# Shaping a nanobody against a bacterial toxin-antitoxin protein

A tryptophan sits on a short strand of the target, alongside a helical surface where leucines mix with polar and positively charged side chains. The target is a bacterial cytotoxic translational repressor from a toxin-antitoxin stability system, and the binder is a nanobody. Nothing here is measured at the bench: structures and outcomes alike are computed predictions.

Target sequence: MDVIWQPKAVKQLKKIGDRSIQQRLLGASHGLAEFDSCSNIKPMVGHKYTHRFRVGDWRLLLNVFEEISIVSIEEVKKRDEHTY

Starting nanobody: EVQLVESGGGLVQAGGSLRLSCAASGFTDDIDLVGWYRQAPGKQRVVVASILVDGVTYYPDSVKGRFTISRDNAKNTVYLQMNSLKPEDTAVYYCAKQEYVGNIPLAHWGQGTQVTVSS

The predicted pose of the binder on its target:
Amino acid sequence: MDVIWQPKAVKQLKKIGDRSIQQRLLGASHGLAEFDSCSNIKPMVGHKYTHRFRVGDWRLLLNVFEEISIVSIEEVKKRDEHTY
Amino acid sequence: EVQLVESGGGLVQAGGSLRLSCAASGFTDDIDLVGWYRQAPGKQRVVVASILVDGVTYYPDSVKGRFTISRDNAKNTVYLQMNSLKPEDTAVYYCAKQEYVGNIPLAHWGQGTQVTVSS
């Protein structure tokens, strides 16, 4: 599948400010080309995005367009760590 | 109209070097992500380098330390410097760049340039 970064997601990646985290996320994103083989992907029910992809303390919010073989990275978010 | 043109491929002996170029035209401003990919016969296309607009790079372990991606924004060109080439680096090399039509993402690929590394 083709992996595409939306401009919003690129801006979010730049705002992280830690180059090693940016490189880790960029590198991990290339694994989405083998979407069916990725184990860190879960669907999002009732959300505007179709899936989320976990990379350490971070997640990539995705729209997966299987008909045209595209994985679109829509947002980059740090995982919330809550105890409830 | 978006176009990507790869150049710089050829035949080289093992241990040698090549520099690939990817000239981009027809893109609007600001290029977010450009990648170099390769495809050996009977294999899937795999990434060998990528670079974001702010200079963040990625390399798989198979080429790390040997390949360097760089960009020249004034020329709208992305380069791949390949050093210490091995026969297993033999492949067609493609550059790829994304575009958006409205909110629909599209990937643009060049036609490819052949790299052949003889032992």

Numbering runs sequentially along each chain and follows no antibody scheme. Each trial mutates the incumbent, the best design so far, and is judged against it.

## D54Y/Y58R

In the binder's CDR2 loop, D54 rests against target K14, while Y58 covers target L26, G27 and H30. What verdict would you give D54Y/Y58R?

Unfavourable; predicted binding goes down. The variant has no reliable modelled placement, so its contacts are unknown. Losing the ring at 58 or adding positive charge near a basic surface could be responsible.

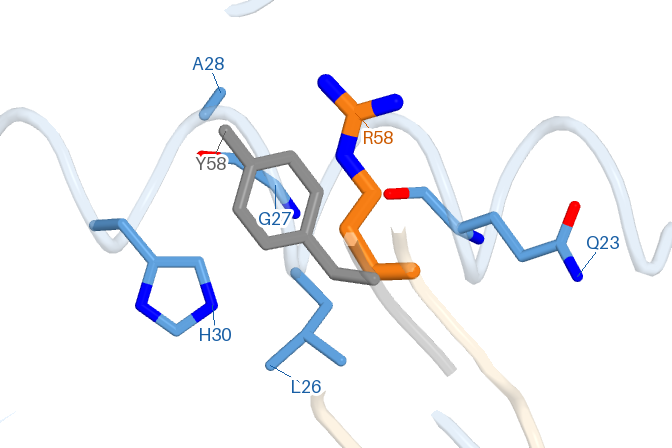
Y58R near target L26, G27 and H30, with the old side chain gray, the new one orange and target residues blue. Only one of the repeated predictions is pictured each time, with dashes for its possible hydrogen bonds; only those that persist from model to model count as bonds in the text.

## D32M/Y58L

Binder D32, in CDR1, touches target V10, and Y58 lies along the target helix bearing G27. Could D32M/Y58L boost affinity?

No, it is predicted to reduce binding, and no dependable complex emerges. Leucine may be a poor substitute for a flat ring over glycine, though the methionine could also contribute.

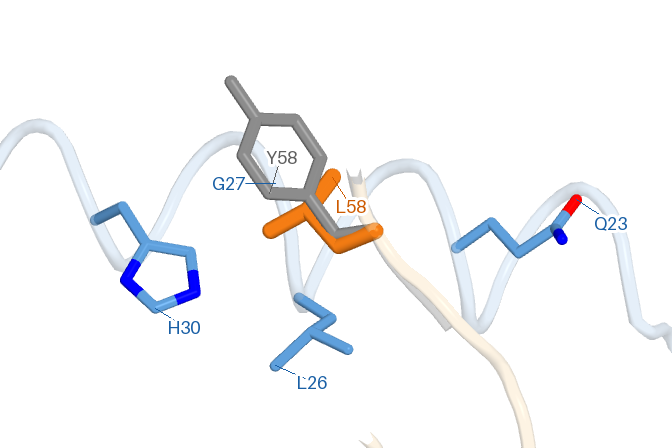
Y58L near target L26, G27 and H30, with the variant laid onto the earlier design's pose.

## V56W

Binder V56 nestles among target R19, Q22 and Q23. Does V56W do anything to binding at all?

Yes, it weakens predicted binding. The variant's position on the target is uncertain, but tryptophan is plausibly too bulky for the space valine occupies.

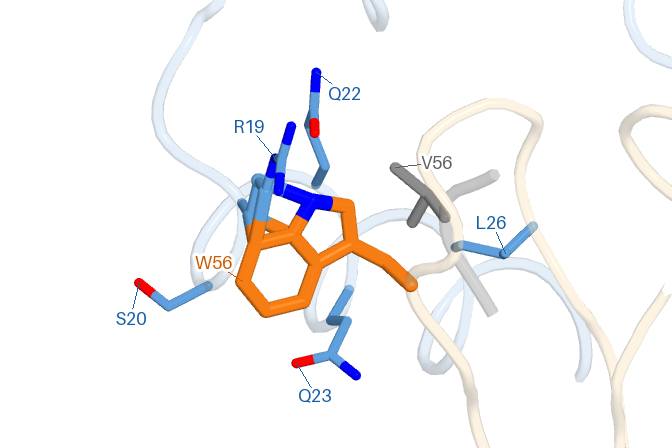
V56W beside target R19, Q22, Q23 and L26.

## D54S/V56L

Binder D54 meets target K14, and V56 meets target R19, Q22 and Q23. Is the binder improved by D54S/V56L?

It appears not; predicted binding hardly changes, and the incumbent stays. Both new residues keep the old contacts, and L56 also reaches target L26. The backbone of binder T57 gains a hydrogen bond to target Q23, while binder L52 loses target L13, so gains and losses may cancel.

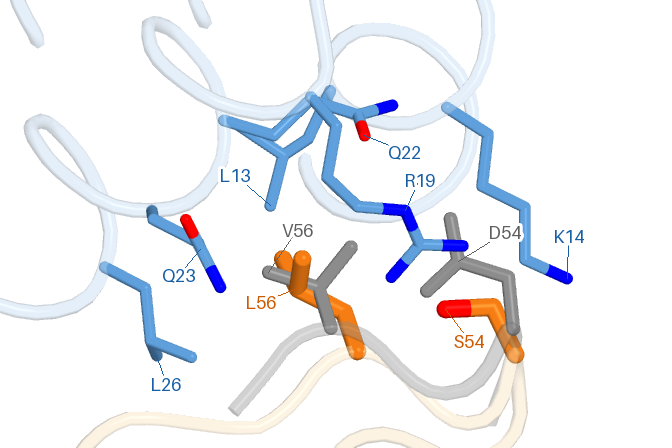
D54S/V56L with target K14, R19, Q22, Q23 and L26.

## T57N/A107L

Binder T57 only grazes target Q23 and L26, while A107, in CDR3, sits against target D2. Should T57N/A107L be considered a downgrade?

No, it is a large predicted upgrade and becomes the incumbent. N57 still grazes the same residues, and L107 still meets D2. Binder L52 replaces D32 against target V10, and binder L33 loses its packing on target L26. These contacts do not readily explain so large a gain, though leucine may cover the target's strand more fully than alanine.

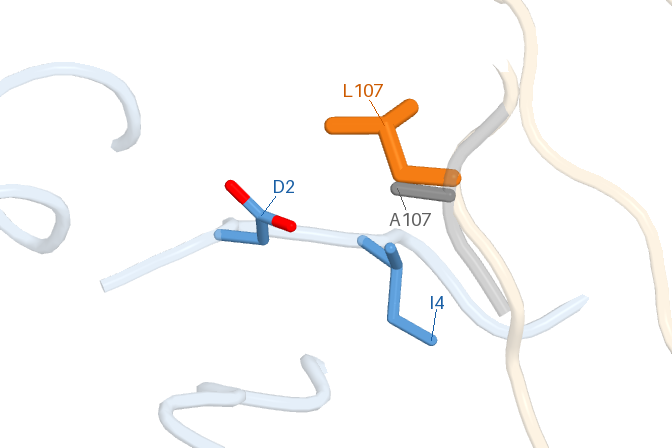
A107L beside target D2 and I4.

## G55N

Binder G55 makes only glancing contact with target R19 and Q23. What verdict does G55N deserve?

Favourable; predicted binding goes up, and the mutation is carried forward. N55 forms a backbone hydrogen bond to target R19, although binder L33 eases off target W5 and binder L52 leaves target V10. Since the new bond involves backbone, the benefit may come from a shift in loop shape.

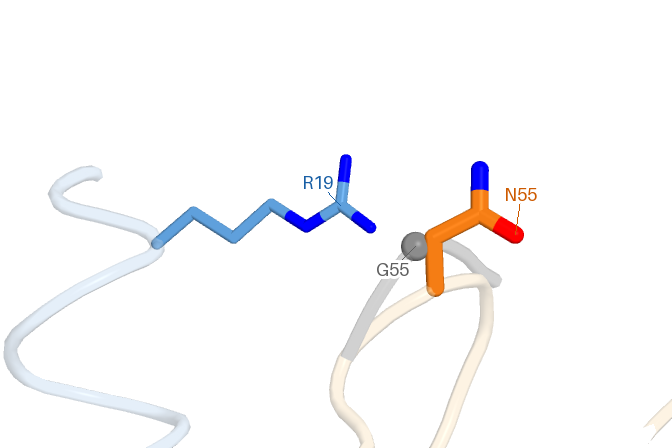
G55N next to target R19.

## D32L/Y58T

Binder D32 now has no lasting contact with the target, while Y58 still spans target L26, G27 and H30. Could D32L/Y58T raise affinity?

No, binding is expected to fall. L32 merely brushes target P7, and T58 keeps L26 and G27 but loses H30. Threonine is probably too short to do the ring's job, although its effect is not isolated.

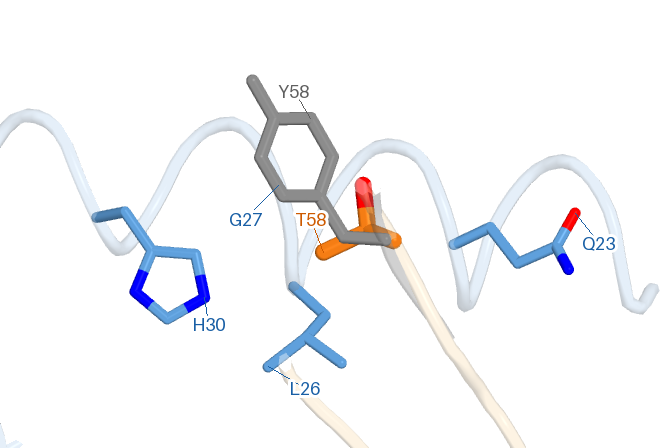
Y58T with target Q23, L26, G27 and H30.

## S50H/I51L

Binder S50 hydrogen-bonds to target H30, and its neighbour I51 lightly touches target L26. Does S50H/I51L make any difference to binding?

Yes, it weakens modelled binding. H50 keeps the hydrogen bond and also packs against H30, while L51 has no stable contact. Binder D54 gains a salt bridge to target K14 and binder L52 regains target V10. However, binder V56 loses target Q23 and L26, and binder N57 loses the incumbent's backbone bond to Q23. The pair may lever CDR2 away from that helix.

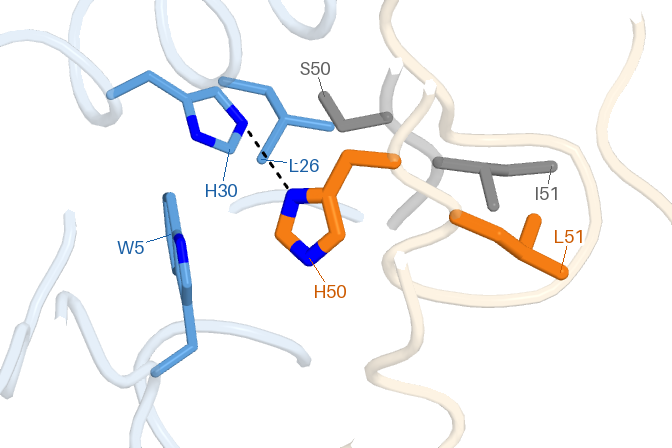
S50H/I51L near target W5, L26 and H30.

## N57T

Binder N57 holds target Q23 through a backbone hydrogen bond. Is the binder improved by N57T, which restores the starting residue?

It appears not; the prediction is about level, so N57 stays. T57 keeps the backbone bond and adds another hydrogen bond to Q23, while binder L52 loses target L13. Because either residue serves here, A107L probably supplies most of the gain from T57N/A107L.

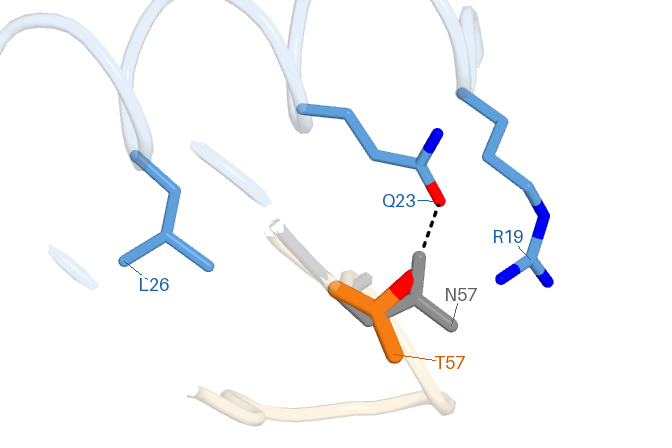
N57T beside target R19, Q23 and L26.

## L33T/L52G

Binder L33 skims target V3, W5 and L26, and L52 presses against target W5, L13 and L26. Would L33T/L52G count as a downgrade from the incumbent?

Yes, a large predicted downgrade, with no trustworthy docking arrangement. Glycine removes the side chain that covers the target's hydrophobic patch, which is a likely cause. The smaller, more polar T33 may add to the loss.

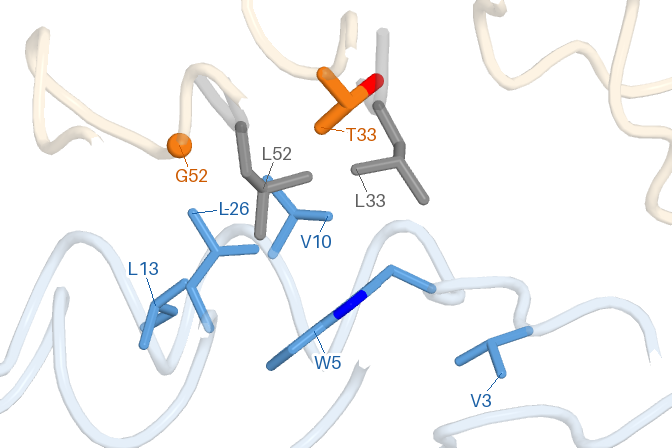
L33T/L52G with target V3, W5, V10, L13 and L26.

## S50D/N55L

Binder S50 bonds to target H30, and N55 makes its backbone bond to target R19. How would you judge S50D/N55L?

Very unfavourable; predicted binding drops sharply. Both hydrogen bonds survive, D50 adds contact with target L26, and L55 adds target K14, so the contacts do not explain the drop. One possibility is the cost of burying aspartate's charge beside a leucine.

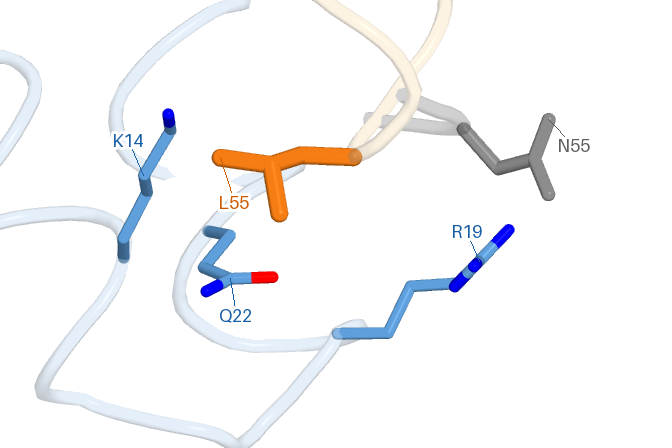
N55L near target K14, R19 and Q22.

## Y100E/P105V

In CDR3, binder Y100 hydrogen-bonds to target Q6 and the backbone of target W5, and leans on target P7. Binder P105 touches target I4. Could Y100E/P105V strengthen binding?

Yes, predicted binding rises greatly, and this variant becomes the incumbent. E100 only brushes P7 and loses the tyrosine's hydrogen bonds, V105 keeps I4, and binder L33 settles back onto W5. Replacing proline may let the loop fit the strand better, or glutamate may suit the target's many basic residues. Neither mutation can take the credit alone.

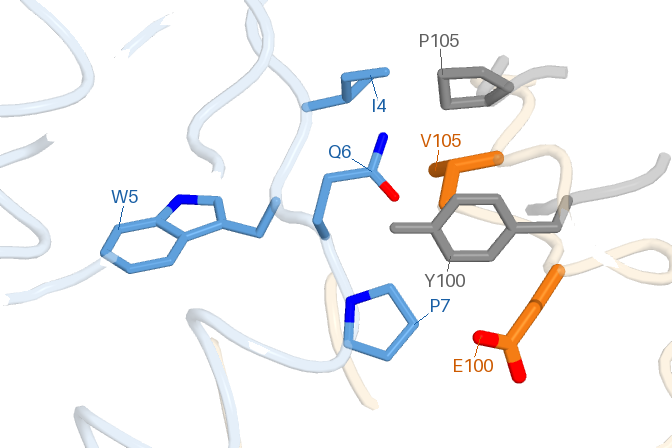
Y100E/P105V along target I4, W5, Q6 and P7.

## V53Y/V56Y

Binder V53 rests on target K14, and V56 on target Q22, Q23 and L26. Does V53Y/V56Y affect binding at all?

Yes, it greatly weakens predicted binding. Y53 keeps K14 and adds target V10, and both tyrosines hydrogen-bond to Q22. Y56 lies against target R19 and Q22 but gives up Q23 and L26. As with tryptophan, a large ring may not fit where valine sits.

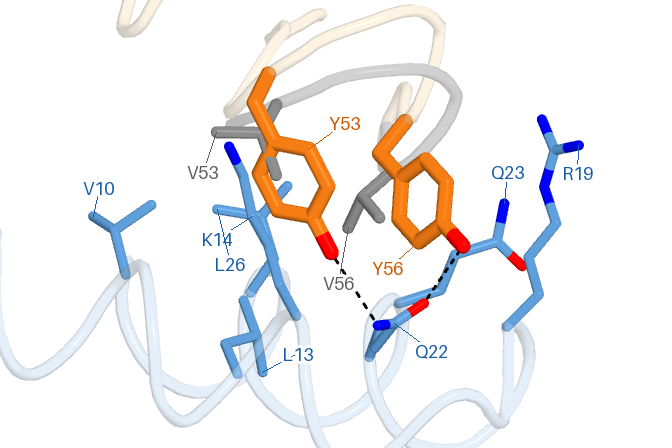
V53Y/V56Y with target V10, K14, R19, Q22, Q23 and L26.

## S50A/V56Y

Binder S50 offers its hydroxyl to target H30, while V56 fits against target Q22, Q23 and L26. Is the binder any better with S50A/V56Y?

It appears not; computed binding is far worse, and the complex cannot be modelled with confidence. Alanine cannot make serine's side-chain hydrogen bond, which may compound crowding at 56.

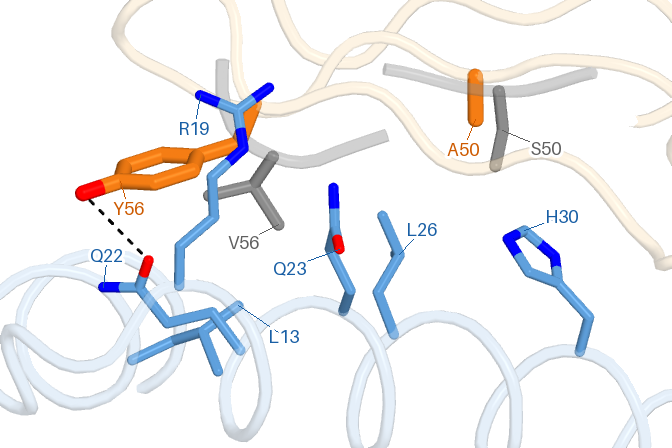
S50A/V56Y near target Q22, Q23, L26 and H30.

## N55H/Y58N

Binder N55 both touches and backbone-bonds to target R19, and Y58 covers target L26, G27 and H30. Should N55H/Y58N be called a downgrade?

Yes, a steep one in the prediction. H55 touches R19 without the bond. N58 keeps L26 and G27 and bonds to the backbone of target Q23, but loses H30. Binder S50 gains L26, while binder L52 leaves target W5 and L26 for target K14. Poorer coverage of H30 and the hydrophobic patch probably outweighs the additions.

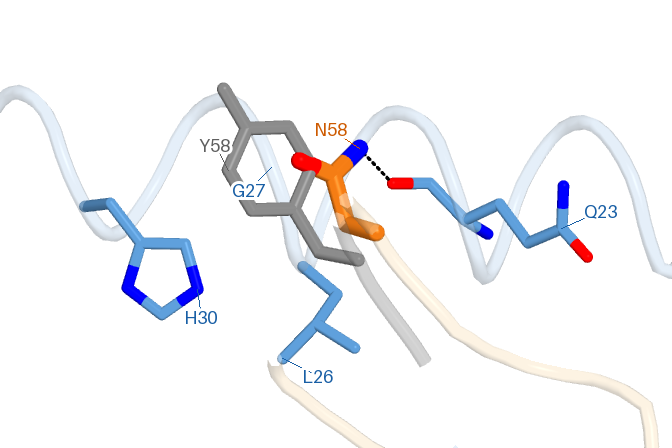
Y58N beside target Q23, L26, G27 and H30.

## Q98E

Binder Q98 lies against target I4 and W5 and hydrogen-bonds to the W5 backbone. What is your verdict on Q98E?

Unfavourable; expected binding goes down. E98 retains those contacts, but binder L52 slips off target W5 and L26. The side chains are nearly the same shape, so the likely cost is placing a charge where a neutral amide can both donate and accept hydrogen bonds.

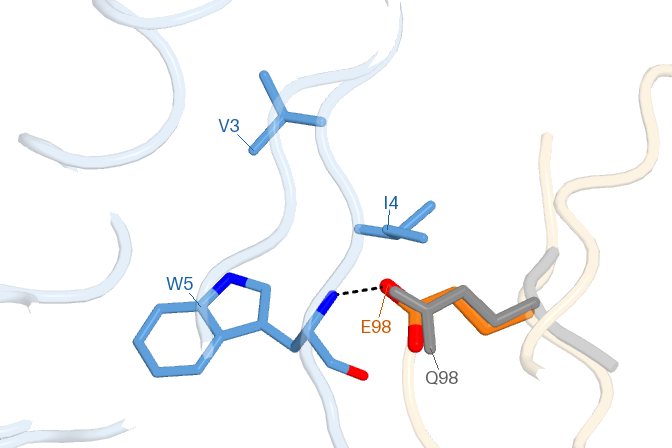
Q98E against target V3, I4 and W5.

## V56I

Binder V56 contacts target Q22, Q23 and L26. Could V56I boost affinity?

No, predicted binding stays about level, and valine is retained. I56 keeps Q22 and Q23 and trades L26 for target L13 and R19, while binder D54 gains a salt bridge to target K14. Like leucine, isoleucine seems compact enough to fit without offering a clear advantage.

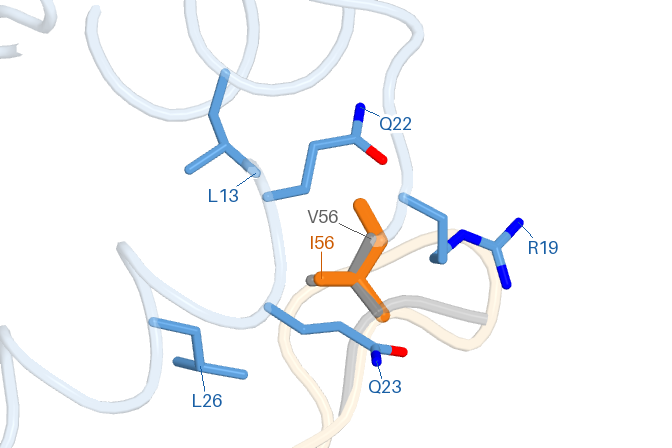
V56I among target L13, R19, Q22, Q23 and L26.

## Which design comes out on top?

The best design carries G55N/T57N/Y100E/P105V/A107L. It is predicted to bind far better than the start, and its interface is modelled with confidence.

Final nanobody: EVQLVESGGGLVQAGGSLRLSCAASGFTDDIDLVGWYRQAPGKQRVVVASILVDNVNYYPDSVKGRFTISRDNAKNTVYLQMNSLKPEDTAVYYCAKQEEVGNIVLLHWGQGTQVTVSS

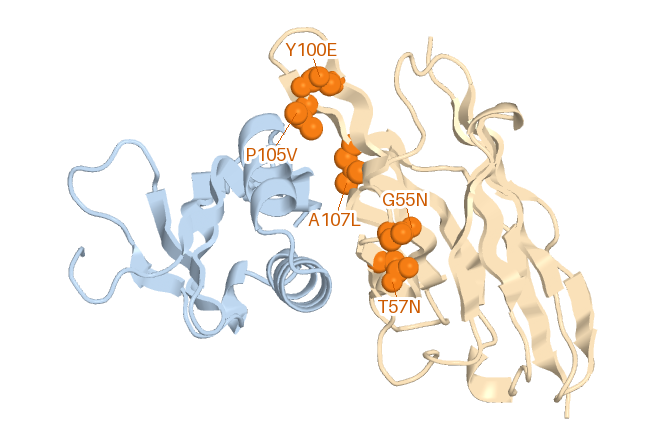
The whole final complex, with the target pale blue, the binder pale orange and side chains that differ from the start as orange spheres.

## What does this target want from a binder?

Against the helices, the predictions favour close packing by CDR2: a hydrophobic L52 over target W5, L13 and L26, and a compact aliphatic residue at 56. They also favour a small hydrogen-bonding S50 at target H30, which framework V47 touches too, and an aromatic Y58 across target L26, G27 and H30. The evidence for binder positions 50, 52 and 58 comes only from paired mutations. Binder positions 55 and 57 add backbone hydrogen bonds to target R19 and Q23, with asparagine preferred to glycine at 55 and either asparagine or threonine serving at 57.

Along the strand, the predictions favour a neutral Q98 bonded to the backbone of target W5, with binder L33 against that same residue and binder L107 against target D2. Binder V105, on target I4, is favoured together with E100.

They argue against large rings at binder position 56, a negative charge at 98, and combinations that strip away L52 or replace S50 or Y58. Extra contacts alone are a poor guide, since several variants gain hydrogen bonds or salt bridges with no rise in predicted binding.